# Tuning a nanobody against glycine cleavage system H protein

Our target is a bacterial H protein, the lipoyl carrier of the glycine cleavage system.

Target sequence: MNLPSELKYSEEHEWLKVEGEGRARIGITDFAQSELGDIVFVELPEVGDEVTAGEPFGSVESVKTVSELYAPVSGKVVEVNEALADSPENVNTSPYGDGWMIVVEMSDPSQVDQLLTAEQYKETISED

Starting nanobody: EVQLVESGGGVVQPGRSLRLSCAASGFTLSNYHIHWVRQAPGKGLEWIGNIRPGGSTDYNPSLKSLVTISRDDSTNTLYLQMNSLRAEDTAIYYCARDLGKIAVAVGAIDLLAYWGKGTLVTVSS

Co-folded model of the target and the binder:
Amino acid sequence: MNLPSELKYSEEHEWLKVEGEGRARIGITDFAQSELGDIVFVELPEVGDEVTAGEPFGSVESVKTVSELYAPVSGKVVEVNEALADSPENVNTSPYGDGWMIVVEMSDPSQVDQLLTAEQYKETISED
Amino acid sequence: EVQLVESGGGVVQPGRSLRLSCAASGFTLSNYHIHWVRQAPGKGLEWIGNIRPGGSTDYNPSLKSLVTISRDDSTNTLYLQMNSLRAEDTAIYYCARDLGKIAVAVGAIDLLAYWGKGTLVTVSS
Repeated sequence: MNLPSELKYSEEHEWLKVEGEGRARIGITDFAQSELGDIVFVELPEVGDEVTAGEPFGSVESVKTVSELYAPVSGKVVEVNEALADSPENVNTSPYGDGWMIVVEMSDPSQVDQLLTAEQYKETISED
Repeated sequence: EVQLVESGGGVVQPGRSLRLSCAASGFTLSNYHIHWVRQAPGKGLEWIGNIRPGGSTDYNPSLKSLVTISRDDSTNTLYLQMNSLRAEDTAIYYCARDLGKIAVAVGAIDLLAYWGKGTLVTVSS
């Protein structure tokens, strides 16, 4: 299980990378892509849209199911990964790299402190 | 084995309240998204709401004022409180869970992996 230690994680299986100038990059974890199986479609917001922590910002469709994507932090979408329209499998093959989904300009950067560390996230996916 | 067992259904008069239970076994409820879903006679599945592992709830906007979902972790039991019941609330009520810990989108609830047998609620004078 690949869980980069520099990232923050949500209970809804999104990762967040703090980038400069109040920005955060967001995608889904290696665990989530593995549970979903082959991704065939990704629905993302548009640049300029607002997202709210804990609420859906888009969806992913796999061969098995459709899942909501939940925003780990609130903010304004400033970048969207347009490559996922033609290459949704990047979410499977490179969830922390080319499989990134949106970049937001955080409206409340303190929300990052409420997210899980890699170790805390690992515990949430290990329990049953 | 994963099991969900609904109970508490029956005949109730319009305007009354009813609480349904969903007893879970084979897994810990608080580790999963758990949904309440209903199916009225001759209709498709209608999502009522869910409870997240952290305890937050989401509701169908059309039902939000009438229902409350809660969970008792000590008994591994999920509840659906329904108030001000109407004839159109007559349905089989199910609790359901996905195969894994990933939340299933509301538009895809028919893809949920584990379902109870359902409990019939009839709202009738």

Numbering runs sequentially along each chain, not by antibody convention. At the site, CDR3 lies along the target's Thr65–Glu68 strand and reaches the helix bearing Leu36, while CDR1 and CDR2 meet target Glu12 and Tyr70. All structures and outcomes here are a model's predictions, plausible but untested.

## 1. R52S+I102H

Problem: Is predicted binding enhanced by R52S+I102H?

Solution: No, diminished, and the variant cannot be placed reliably. Arg52 touches target Gly54 and Tyr70, and Ile102 nestles between target His13 and Leu36. Serine probably lacks the reach, or histidine the hydrophobic fit.

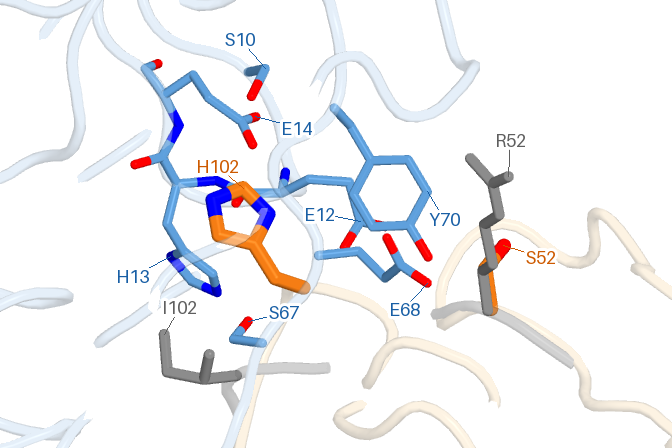
R52S+I102H overlaid on the earlier pose, old side chains gray and new orange, with target Glu12, His13 and Tyr70 in blue. Here and below, any dashes link polar atoms that lie close in one sampled model; the description keeps to bonds found in a majority of the models.

## 2. H33F+V106P

Problem: Is H33F+V106P expected to increase affinity?

Solution: Yes, a large increase is expected, and both substitutions carry forward. Phe33 trades a hydrogen bond to target Glu12 for packing, while Pro106 rests on target Glu68, which valine only grazes. Arg52 gains a salt bridge to target Glu12. Proline may stiffen CDR3, but neither substitution is tested alone.

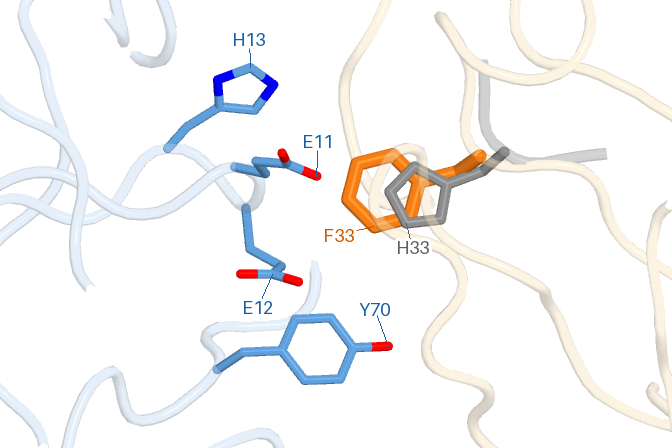
H33F beside target Glu12 and His13.

## 3. N31H+A103Q

Problem: Does N31H+A103Q confer improved recognition?

Solution: No, predicted recognition worsens. Gln103 adds a hydrogen bond to target Tyr70, but Asn50 loses its own, and binder positions 31 and 32 stop bonding to target Asp128. The losses apparently outweigh the gain.

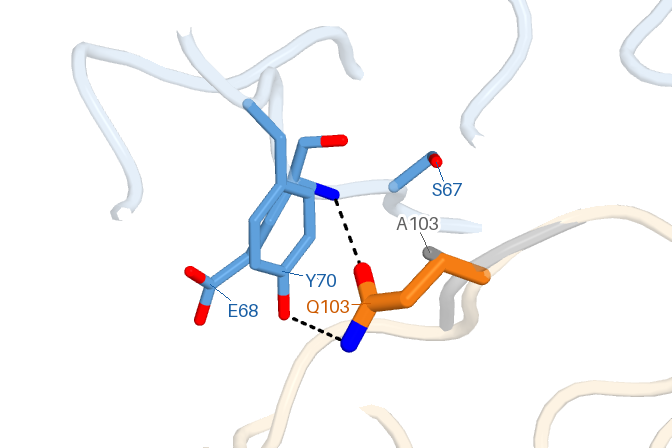
A103Q near target Ser67, Glu68 and Tyr70.

## 4. Y32K+L111T

Problem: Up, down, or flat: binding after Y32K+L111T?

Solution: Sharply down, the model predicts, with no dependable pose. Tyr32 hydrogen-bonds to target Asp128 and Leu111 covers target Thr65; the replacements may not reproduce that fit.

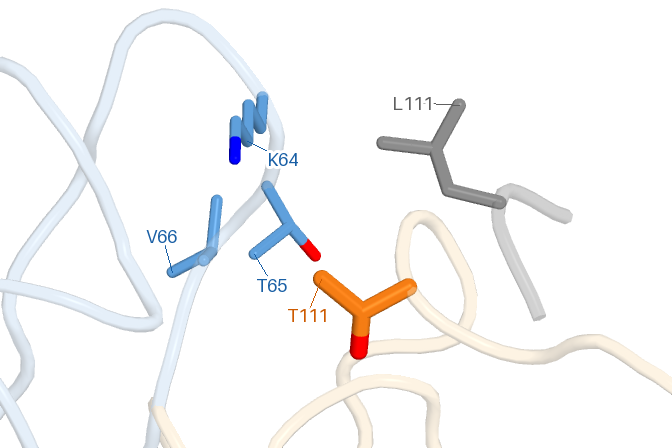
L111T overlaid on the earlier pose, near target Thr65.

## 5. R52N+I102L

Problem: Would R52N+I102L bind any differently from the best design so far?

Solution: No, essentially no differently in the prediction, so it is not kept. Leu102 adds contact with target His13 and Ala32, while Asn52 offers target Glu12 a hydrogen bond instead of a salt bridge. Gain and loss may cancel.

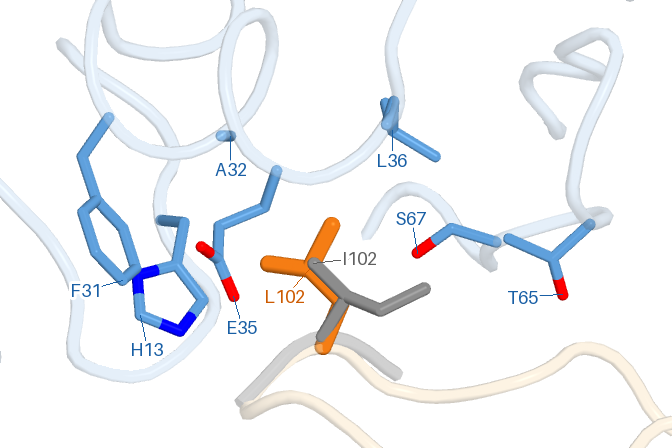
I102L among target His13, Ala32, Glu35 and Leu36.

## 6. G54N+D58M

Problem: Would you call G54N+D58M a stronger or weaker binder?

Solution: Much weaker, as modelled, with its placement uncertain. The binder's Gly54 backbone bonds to target Glu11, and Asp58 to target Tyr70. Asparagine might distort the turn, and methionine cannot match aspartate's hydrogen bonding.

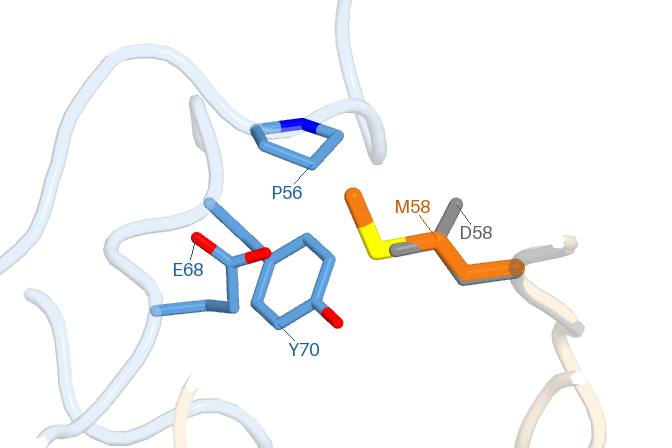
D58M overlaid on the earlier pose, near target Glu68 and Tyr70.

## 7. A103G+A105E

Problem: Is binding enhanced by A103G+A105E?

Solution: No, predicted binding is greatly diminished, and no clear pose emerges. Both alanines make backbone hydrogen bonds along the target strand. Glu105 would sit near target Glu68, so repulsion is plausible.

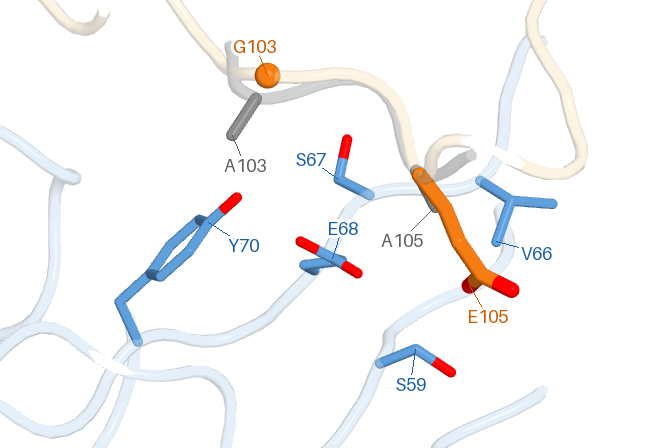
A103G+A105E with target Val66, Ser67 and Glu68.

## 8. N31L+R52L

Problem: Is N31L+R52L expected to increase affinity?

Solution: No; a large decrease is expected, and the pose becomes doubtful. Leucines can supply neither Asn31's hydrogen bond to target Asp128 nor Arg52's salt bridge to target Glu12, which may explain the drop.

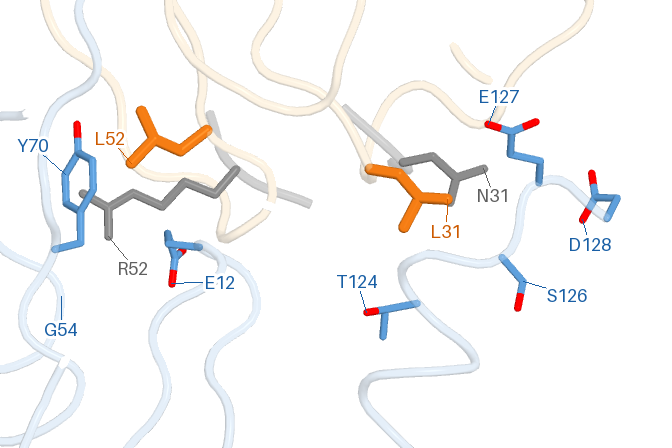
N31L+R52L with target Glu12, Tyr70 and Asp128.

## 9. F33D+K101R

Problem: Does F33D+K101R improve recognition?

Solution: No, computed recognition worsens greatly, leaving no trustworthy complex. Asp33 would put like charge beside target Glu12, and arginine may not fit where Lys101 meets target Phe31 and Glu127.

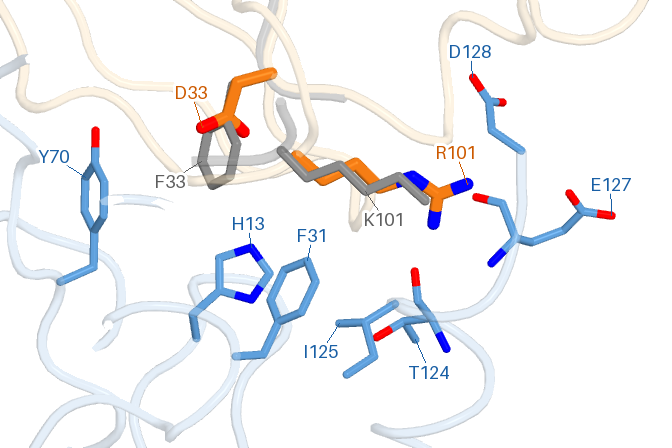
F33D+K101R overlaid on the earlier pose, near target His13, Phe31 and Glu127.

## 10. F33Y+P106S

Problem: Up, down, or flat after F33Y+P106S?

Solution: Far down in predicted binding, without a settled pose. Tyrosine's hydroxyl might crowd target Glu12, while serine gives up the proline ring resting on target Glu68.

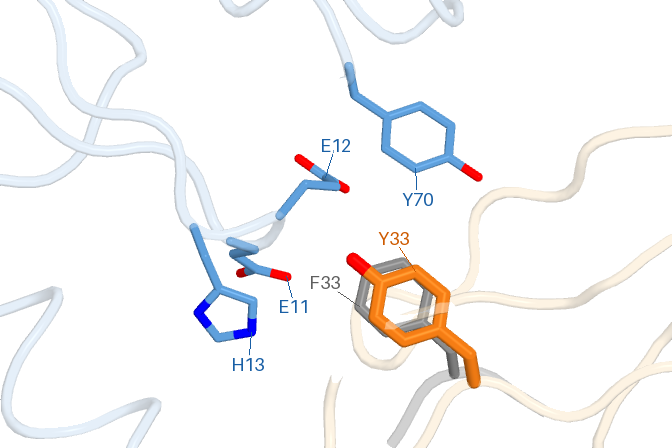
F33Y with target Glu12 and His13.

## 11. D58F+A103L

Problem: Would D58F+A103L bind any differently?

Solution: No, modelled binding is about the same, so we leave it. Phe58 finds target Pro56 and removes a like charge near target Glu68, but hydrogen bonds to target Tyr70 disappear, perhaps an even trade. Leu103 keeps the backbone bond to target Ser67.

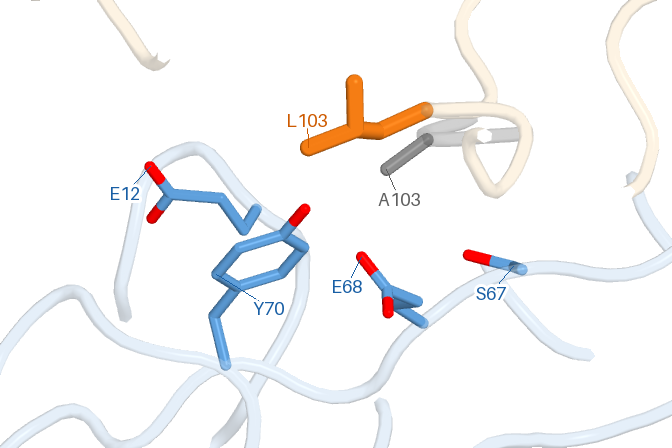
A103L beside target Ser67 and Tyr70.

## 12. Y32V+F33Y

Problem: Is Y32V+F33Y a stronger or weaker binder?

Solution: Far weaker by prediction, and not reliably positioned. Valine cannot make Tyr32's hydrogen bond to target Asp128. Tyr33 now features in two losing rounds, which is suggestive, though it never appears alone.

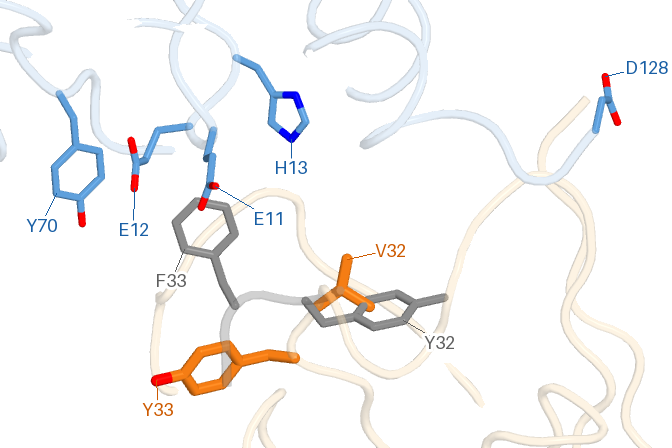
Y32V+F33Y with target Glu12 and Asp128.

## 13. R52K+A105T

Problem: Is binding enhanced by R52K+A105T?

Solution: No, computed binding is much diminished, with the geometry unresolved. Lysine keeps the charge but may not bridge target Glu12 and Gly54 as arginine does. Branched Thr105 could also disturb backbone pairing with target Val66.

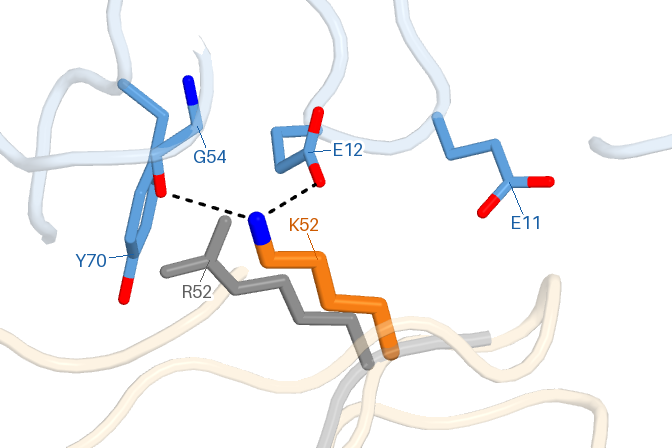
R52K with target Glu12, Gly54 and Tyr70.

## 14. F33L+A108Y

Problem: Is F33L+A108Y expected to raise affinity?

Solution: No; a steep decrease is expected, with no convincing pose. Tyrosine may be too bulky where Ala108 meets target Val66, or leucine may fit target Glu12 less well than a flat ring.

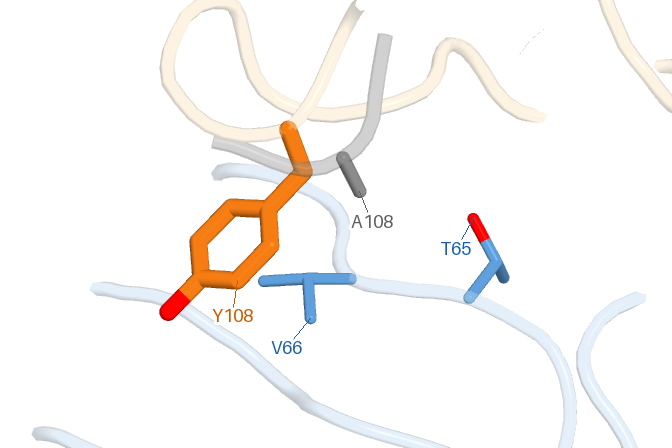
A108Y with target Thr65 and Val66.

## 15. A105K+L111H

Problem: Does A105K+L111H confer improved recognition?

Solution: No, predicted recognition worsens severely. Ala105 and Leu111 lie against target Val66 and Thr65, respectively, but without a reliable pose the contacts cannot tell us which substitution hurts.

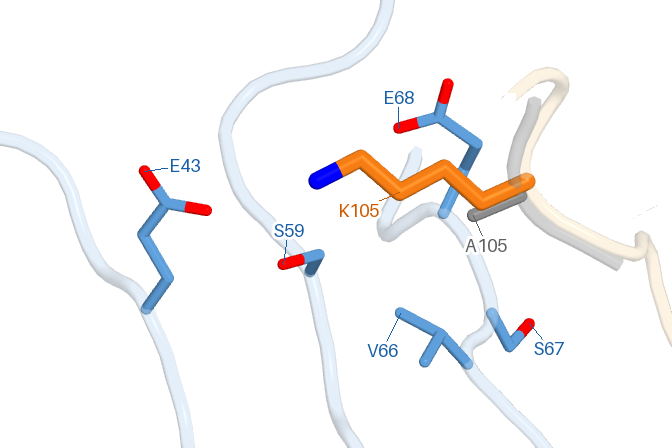
A105K with target Val66 and Glu68.

## 16. F33H+A103G

Problem: Up, down, or flat: binding after F33H+A103G?

Solution: Up, the model predicts, and both carry forward. The restored His33 hydrogen-bonds to target Glu12, Gly103 keeps its bond to target Ser67, and Phe27, Thr28 and Lys101 gain contacts at the target's C-terminal end. Glycine is tolerated here, which casts suspicion on Glu105 in round 7.

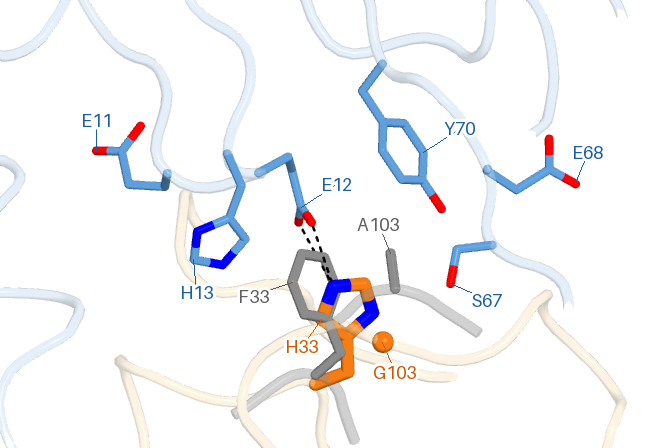
F33H+A103G near target Glu12, Ser67 and Tyr70.

## 17. N31V+A105K

Problem: Would N31V+A105K bind differently from the best design so far?

Solution: Yes, more strongly in the model, and both are kept. Val31 exchanges a hydrogen bond to target Asp128 for packing against target Thr124 and Glu127. Lys105 retains backbone pairing with target Val66 and lies against target Glu68, where opposite charges may help. This points toward His111 as the trouble in round 15, although the backgrounds differ.

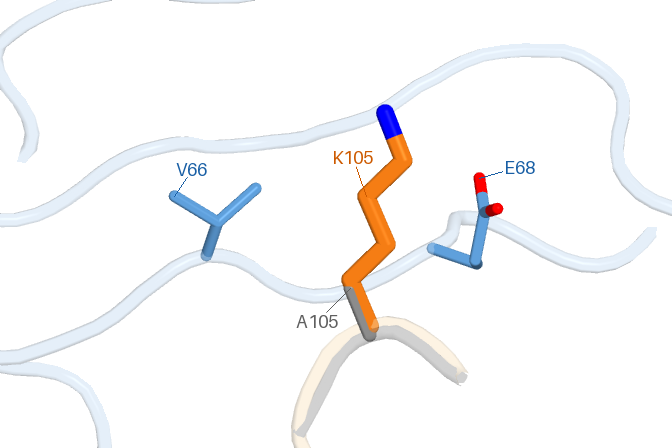
A105K beside target Val66 and Glu68.

## 18. T28Y+P53Y

Problem: Would you call T28Y+P53Y stronger or weaker?

Solution: Much weaker, as predicted. Tyr53 reaches target Glu12 and His13, but position 28 loses its backbone bond to target Asp128, and Val31 loses its packing. Loosening CDR1 probably costs more than the new contacts return.

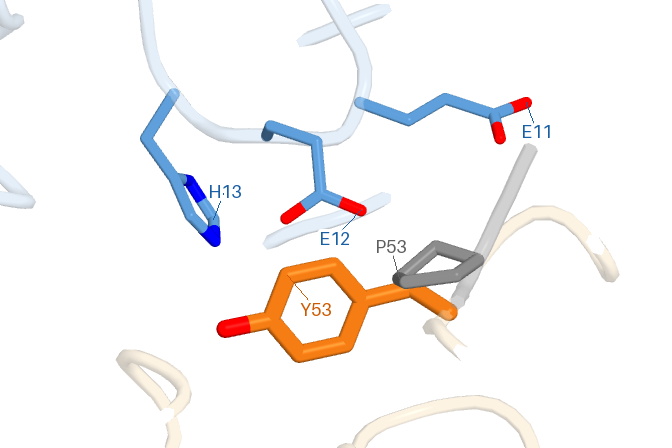
P53Y beside target Glu12 and His13.

## What the target wants

The best design overall comes from round 17. It carries N31V+A103G+A105K+V106P and is predicted to bind far better than the start.

Final sequence: EVQLVESGGGVVQPGRSLRLSCAASGFTLSVYHIHWVRQAPGKGLEWIGNIRPGGSTDYNPSLKSLVTISRDDSTNTLYLQMNSLRAEDTAIYYCARDLGKIGVKPGAIDLLAYWGKGTLVTVSS

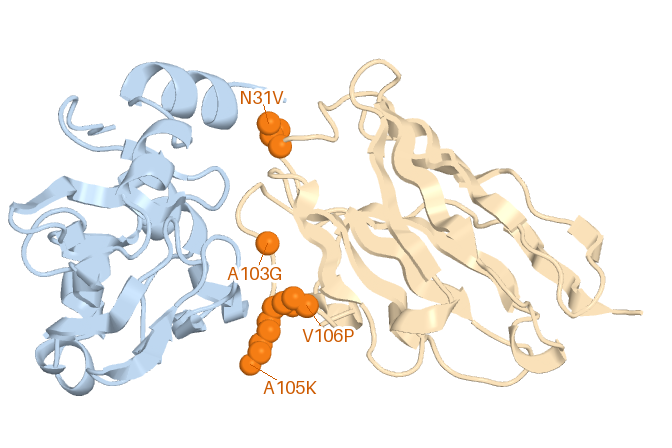
The final complex, target pale blue and binder pale orange, with side chains that differ from the start as orange spheres.

The predictions favor a CDR3 whose backbone bonds to target Val66 and Ser67, with a positive Lys105 and a rigid Pro106 against target Glu68. Glycine suffices at 103. Position 102 suits an aliphatic side chain beside target Leu36, while Lys101 bonds to the target's C-terminal backbone.

In the other loops, they favor hydrogen-bonding His33 and long, positive Arg52 at target Glu12, with Gly54 beside target Glu11. Compact Thr28 and Val31 and aromatic Tyr32 hold the target's C-terminal end.

They disfavor acids at binder positions 33 and 105, tyrosine at 28, 33, 53 or 108, and polar replacements for Leu111. Because every substitution comes paired with another, each of these preferences remains an inference.